# Mutating a nanobody against a peptidase A2 domain-containing protein

Target sequence: MRALTVLFAIVLSGCASQVLNSYVGKPVTEAMLDYGAPSNVIDLEDGRRAYQWTIHDTGTVAVPTTSTATVYGAGGTATAFGQSTSYVPYSETCVYTLTASQQGKAWIVDGFRKPRLACE

Starting nanobody: QVQLQESGGGLVQAGGSLRLSCVASGRISDDYIMVWFRQAPGKERKFVAAIHRSRIKYAESVKGRFTISRDNAKNTVHLQMNSLKPEDTAVYYCHSVNSITLDAYWGKGTQVTVSS

Computed backbone of the complex, before any changes:
């Protein structure tokens, strides 16, 4: 009875997973209040629904680049080092999913899919 | 089909106030969730505030400064923006979602610029 309280998953799931989990037990309209219309709604074979929001995260990432060159001279060879920065476009598509069951006229969130780690 | 039109944007100094309005061309019933979003240059659209029936939500960055309200008789949603900051500079969009049919509509946006 006492040993169970030791580890409360100190590692909370990523920030997005915590937010998704916070909707469990609430009407899915709570998420629509926060995020607007879902991008997709899928009727599941077990009578539940999946509500999805798609977010495009774009930007650039600075990538340091190290180069070497061999320098030739009267005394022999030497190695030269150079460094520069490249800016690489970064595009990420993140899908956030809540599952819900119907209770009367309302759809109540009963779960979520853990998003990809890059989308946390 | 619902068409949404925002108004009330403009240029204002930091600490000032603006009142945005969103007028719908069709009747907005209590089943519609009305949302304000904003988009700063080069950024994704971000949630600001929403109202559905008696439920109201605000983004943490605007709580205590912004107030959303709804006038169903006039098919209008307002966003009162007080204590404006330069980081509030954005195009503000009105968005509606029918909570039953999931039909959704966007307005064309209104520019808000807050100068130092």
């Amino acid at each position: 009875m006492r040993a169970l309280t030791v580890l409360f998953a100190i590692v909370l799931s990523g920030c997005a997973s915590q937010v998704l989990n916070s909707y469990v037990g609430k009407p899915v309209t709570e998420a629509m209040l926060d995020y607007g219309a879902p991008s997709n709604v899928i009727d599941l074979e077990d009578g539940r629904r999946a509500y999805q929001w798609t977010i495009h995260d774009t930007g650039t990432v600075a990538v340091p680049t190290t180069s070497t060159a061999t320098v030739y001279g009267a005394g022999g060879t030497a190695t030269a080092f150079g460094q520069s920065t490249s800016y690489v476009p970064y595009s990420e598509t993140c899908v956030y999913t809540l599952t819900a069951s119907q209770q009367g006229k309302a759809w109540i969130v009963d779960g979520f899919r853990k998003p990809r780690l890059a989308c946390e | 089909q619902v068409q949404l039109q925002e108004s009330g944007g403009g240029l204002v100094q930091a600490g000032g106030s603006l009142r945005l309005s969103c007028v719908a061309s069709g009747r907005i019933s209590d089943d519609y969730i009305m949302v304000w979003f904003r988009q700063a240059p080069g950024k994704e659209r971000k949630f600001v505030a929403a109202i559905h029936r008696s439920r109201i939500k605000y983004a943490e960055s605007v709580k205590g400064r912004f107030t959303i309200s709804r006038d169903n008789a006039k098919n209008t949603v307002h966003l009162q923006m007080n204590s404006l900051k330069p980081e509030d500079t954005a195009v503000y969009y009105c968005h509606s979602v029918n909570s039953i049919t999931l039909d959704a509509y966007w307005g064309k946006g209104t520019q808000v610029t807050v100068s130092s």

The target was a peptidase A2 domain-containing protein from Alphaproteobacteria, or possibly one domain of it. The site comprised its helical residues T29, E30, M32, L33, D34 and Y35, loop residues G36, A37, P38 and K105, and strand residues V41, R49, H56 and W107.

Every structure and outcome here was computed, and none was measured in a laboratory. Each mutant was compared with the parent sequence, meaning the best design up to that point. All mutations were in the nanobody, which is numbered sequentially rather than by an antibody scheme. The starting nanobody had no reliable docking position.

## A104->I

The A104->I mutant was predicted to lose affinity for the target. It enlarged a small CDR3 side chain, but neither version docked convincingly, so contacts could not explain the loss.

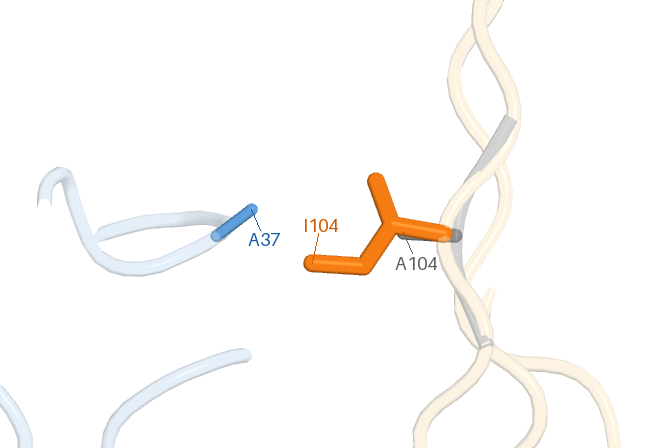
A104->I with target A37, the old binder overlaid on the new pose, showing the old side chain in gray, the new one in orange and the target in blue. Throughout, dashed lines are the polar contacts of just the one model drawn; the discussion ignores those that don't recur across predictions.

## K57->H + H95->W

With K57->H + H95->W, the complex was expected to be less stable. CDR2 gave up a positive charge and CDR3 took on a larger ring. The pose stayed uncertain, and neither mutation could be blamed individually.

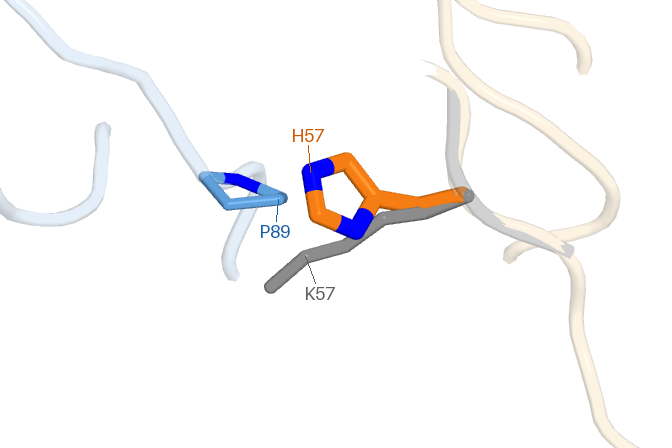
K57->H with target P89, the old binder overlaid on the new pose.

## V35->L

V35->L greatly reinforced the predicted interaction. A defined pose emerged, with the new CDR1 leucine resting against target L33 and G36. Leucine reaches farther than valine, and glycine leaves the backbone open to approach, so the extra length probably let the surfaces meet. This mutant became the parent sequence.

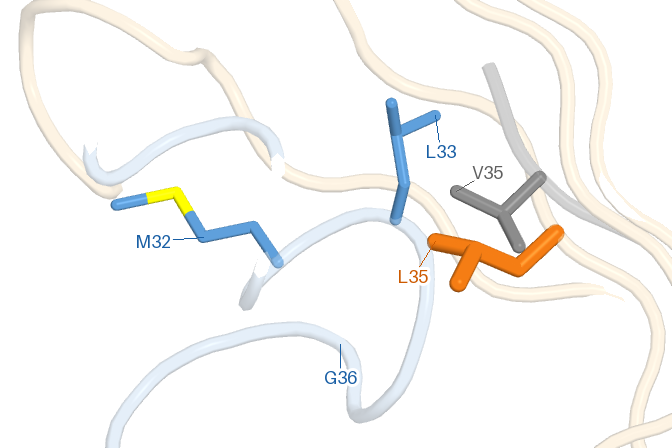
V35->L with target M32, L33 and G36.

## L35->V + H52->Y

L35->V + H52->Y yielded a binder modelled to grip the target much less firmly. Valine only grazed target M32, giving up leucine's contacts with L33 and G36. In CDR2, tyrosine kept histidine's contact with target L33 and added T29, while binder K57 lost its hydrogen bond to the target's E30 backbone. Undoing the leucine was the likely cause, although the tyrosine's effect was not isolated.

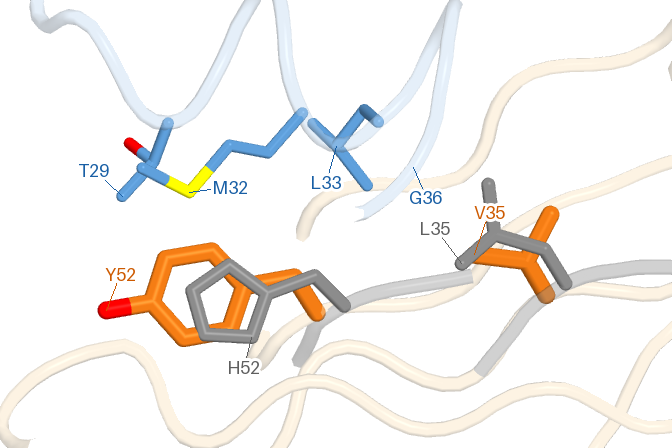
L35->V + H52->Y with target T29, M32, L33 and G36.

## K57->R

For this binder, K57->R was computed to be roughly neutral. Lysine had formed salt bridges with target E30 and D34, hydrogen-bonded to the E30 backbone, and lain against L33 and D34. Arginine kept only the E30 bridge and the L33 contact, but binder R55 gained a hydrogen bond to target T29 and contact with L33. These gains may have offset the losses. The parent sequence kept lysine.

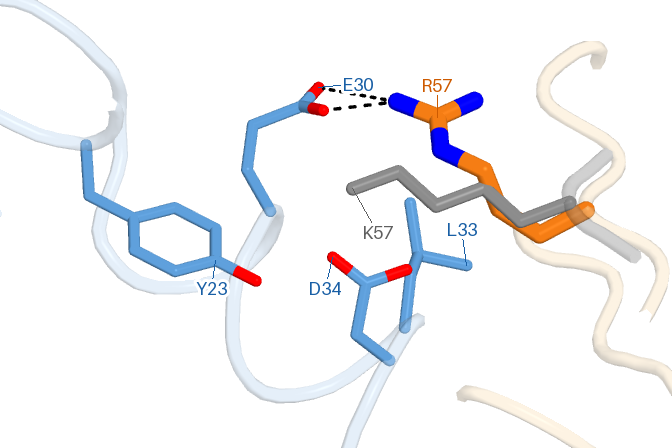
K57->R with target Y23, E30, L33 and D34.

## L35->I

The L35->I mutant was predicted to lose affinity. Where leucine had fitted against target L33 and G36, isoleucine merely brushed them and M32, and binder K57 no longer lay against target D34. Isoleucine has the same atoms as leucine but branches next to the backbone, which suggested that shape mattered as well as hydrophobicity.

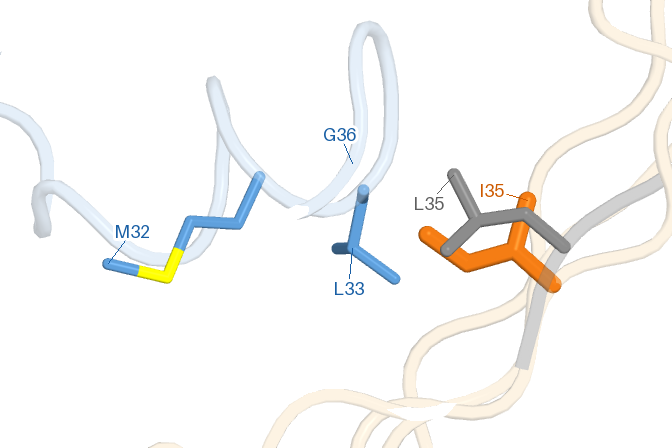
L35->I with target M32, L33 and G36.

## I33->V + L102->A

Once the binder acquired I33->V + L102->A, the modelled complex was more stable. Valine in CDR1 kept isoleucine's contacts with target T29, M32 and L33. Alanine in CDR3 still met target V41 but released M32.

Elsewhere, binder V97 moved from target G36 to M32, binder R55 reached target L33, and the backbone of binder I100 hydrogen-bonded to target R49, while binder L35 lost its L33 contact. Smaller side chains may have let the loops settle closer, though neither mutation was tested alone. Both entered the parent sequence.

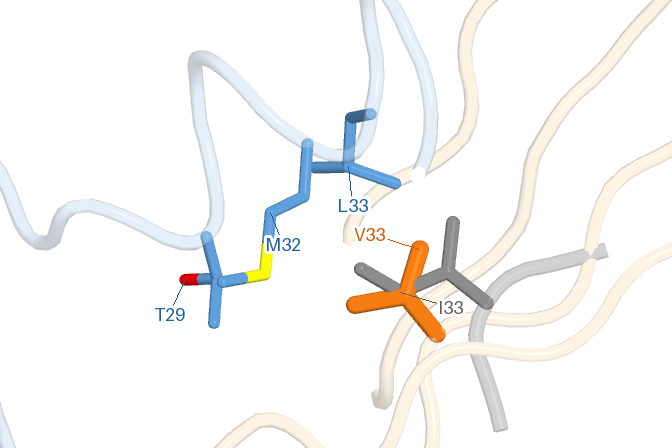
I33->V with target T29, M32 and L33.

## V33->W + R55->H

V33->W + R55->H severely undermined the predicted interaction. Valine had sat against target T29, M32 and L33, and arginine had bridged to E30 and touched L33, but the mutant had no dependable pose. Tryptophan may have crowded the helix, histidine may have been too short and weakly charged to replace arginine, or both.

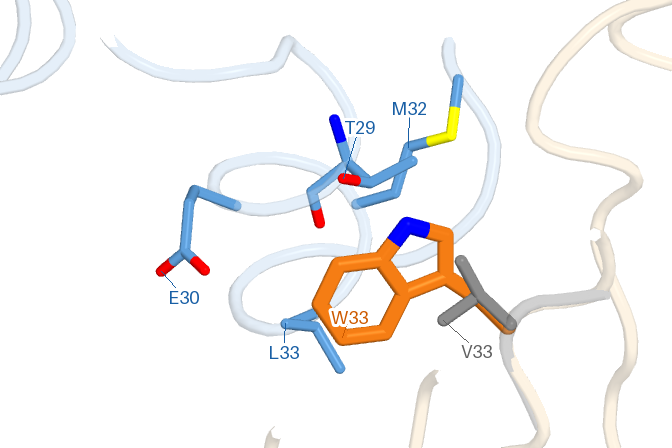
V33->W with target T29, E30, M32 and L33, the mutant overlaid on the earlier design's pose.

## V97->W

V97->W gave a binder expected to hold the target far less firmly. This CDR3 valine had nestled against target M32 and A37, and with tryptophan no convincing pose remained. The space probably could not accommodate a rigid double ring.

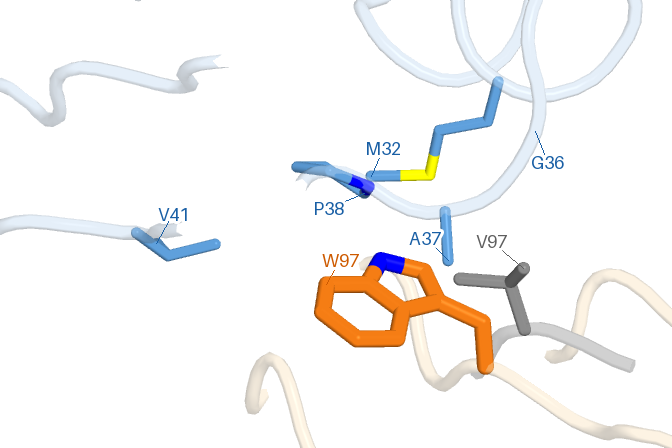
V97->W with target M32, G36, A37, P38 and V41.

## K57->L

K57->L strongly hindered predicted binding, and the docking became uncertain. Leucine could in principle mimic lysine's nonpolar contact with target L33, but it could offer neither the salt bridges to E30 and D34 nor the hydrogen bond to the E30 backbone. Since arginine had been tolerated, positive charge appeared to be the key property.

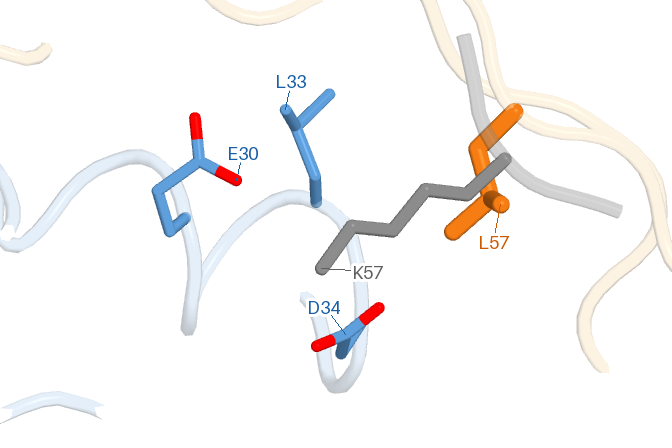
K57->L with target E30, L33 and D34.

## H52->F

The H52->F mutant was predicted to gain affinity. Phenylalanine touched the same target residues as histidine, T29 and L33, while binder V97 added target G36 and binder A102 added P38. A nonpolar ring plausibly suited the leucine and the threonine methyl group better. Tyrosine had reached the same pair, but its effect had been confounded by L35->V. F52 joined the parent sequence.

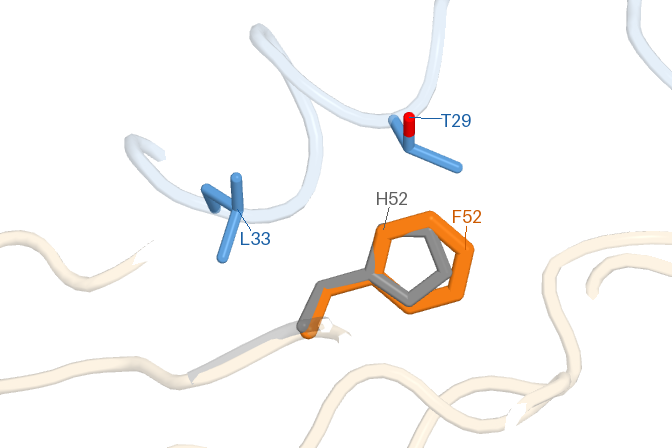
H52->F with target T29 and L33.

## L35->I with F52 present

With L35->I in this parent sequence, the complex was computed to be less stable. Isoleucine retained leucine's contact with target G36 but not with L33. Binder K57 lost its hydrogen bond to the target's E30 backbone, and binder V97 left target G36. Branching near the backbone again seemed to disturb the fit.

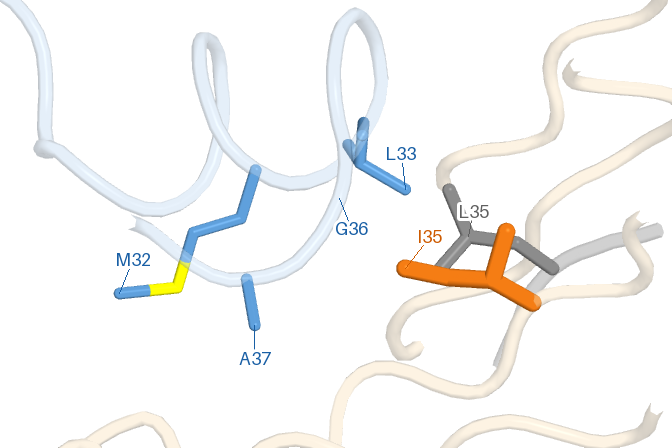
L35->I with target M32, L33, G36 and A37.

## K57->R + A104->I

K57->R + A104->I undermined the modelled interaction. Arginine kept both salt bridges and the contact with target L33, but lost lysine's backbone hydrogen bond and close fit to D34. Isoleucine pressed on target A37, which alanine had only skimmed.

CDR3 contacts also shifted. Binder H95 lost its hydrogen bond to the target's A37 backbone, V97 left target G36, A102 traded target P38 for V41, and I100 gained a backbone hydrogen bond to target W107. Either mutation could have contributed to the decline.

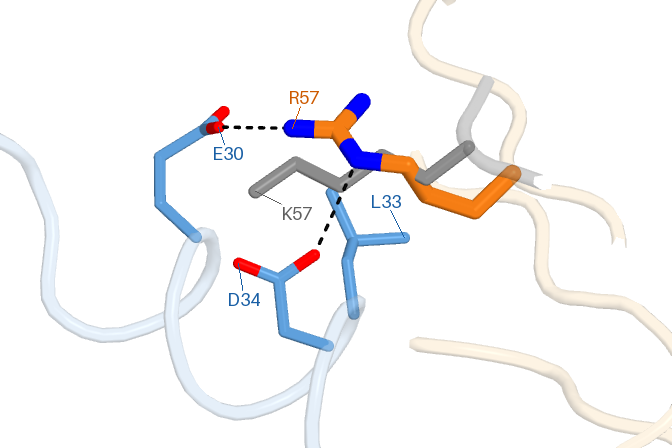
K57->R with target E30, L33 and D34.

## A104->I with F52 present

A104->I alone produced a binder predicted to grip less firmly. Isoleucine again made fuller contact with target A37, and binder F37, H95 and A102 gained contacts with target G36, A37 and V41, respectively. However, binder K57 lost its salt bridge and hydrogen bond to target E30 and its close fit to D34. Added bulk may have tilted the nanobody, exchanging valuable polar interactions for modest nonpolar ones.

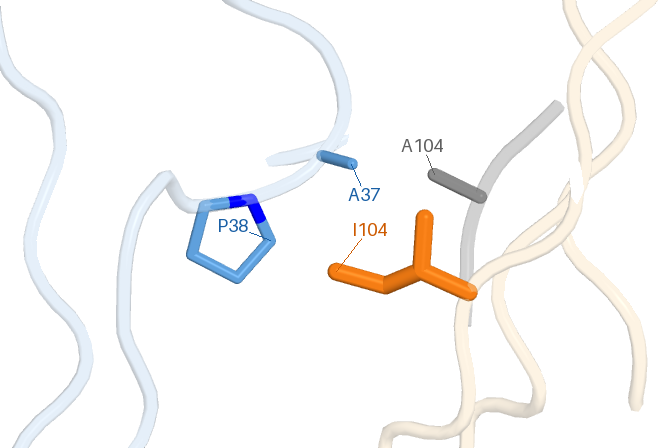
A104->I with target A37 and P38.

## K57->R + S99->T

For this binder, K57->R + S99->T hindered predicted binding. Arginine again kept the salt bridges to target E30 and D34 but not the backbone hydrogen bond or the close fit to D34. In CDR3, threonine leaned on target T29, whereas serine had lightly touched T29 and M32. Binder V33 lost target T29, and A102 lost P38. Threonine may have displaced V33, but the two mutations' effects were not separated.

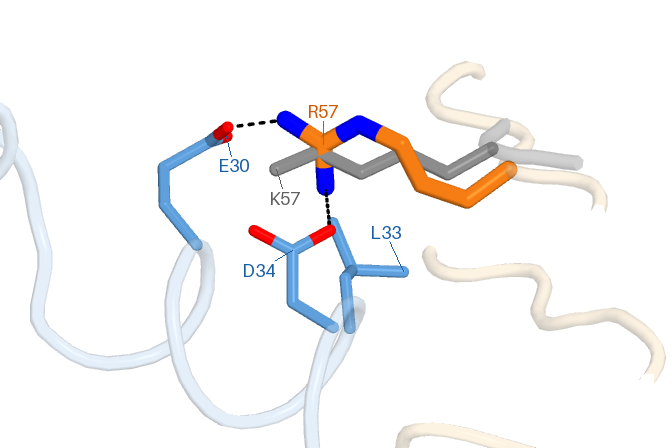
K57->R with target E30, L33 and D34.

## L35->N

The L35->N mutant was expected to lose affinity. Asparagine replaced leucine's contacts at target L33 and G36 with hydrogen bonds to the backbone of M32 and L33. Burying an amide means stripping away its water, and the new bonds probably did not repay that cost and the lost nonpolar contact.

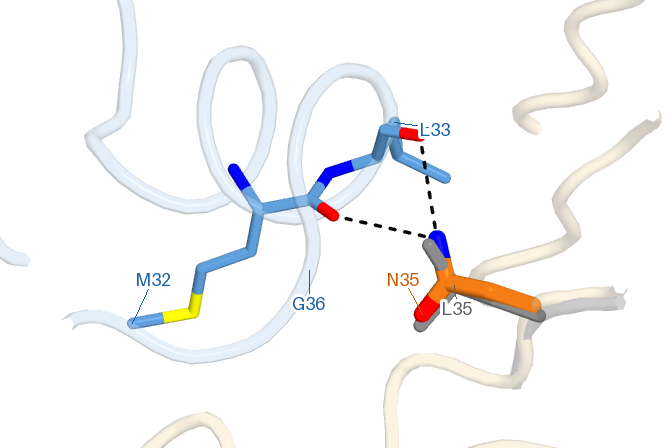
L35->N with target M32, L33 and G36.

## The best design

The best design carried I33->V + V35->L + H52->F + L102->A. It was predicted to bind far better than the starting nanobody, with moderate confidence in its interface.

Final sequence: QVQLQESGGGLVQAGGSLRLSCVASGRISDDYVMLWFRQAPGKERKFVAAIFRSRIKYAESVKGRFTISRDNAKNTVHLQMNSLKPEDTAVYYCHSVNSITADAYWGKGTQVTVSS

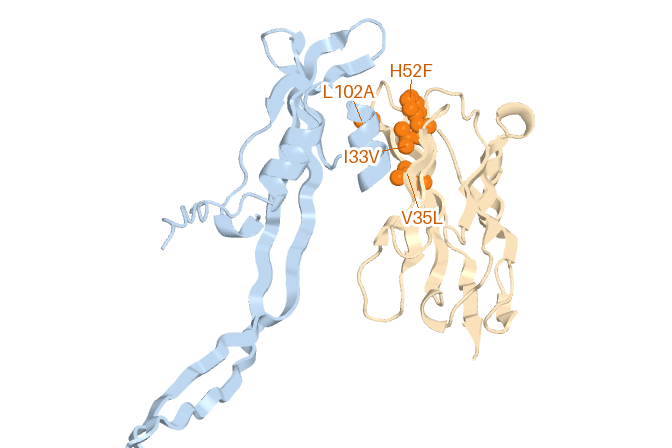
The whole final complex, with the target in pale blue, the binder in pale orange and side chains that differ from the start as orange spheres.

## What this target wants from a binder

The predictions favored nonpolar coverage of the target's helix around T29, M32 and L33 and of the adjoining G36 to P38 loop. On the binder, that meant leucine at 35, phenylalanine at 52, valine at 97, and compact residues at 33, 50, 102 and 104.

They also favored positive charge facing target E30 and D34, supplied chiefly by binder K57 with support from R55. Arginine at 57 offered no advantage. Binder H95 and I100 added hydrogen bonds to target A37 and R49. Near target K105, binder D31 formed a salt bridge and R53 placed a like charge, but neither was varied.

The changes to avoid, on these predictions, were shorter, β-branched or polar residues at binder position 35, leucine at 57, extra bulk at 97 or 104, and tryptophan at 33 combined with histidine at 55.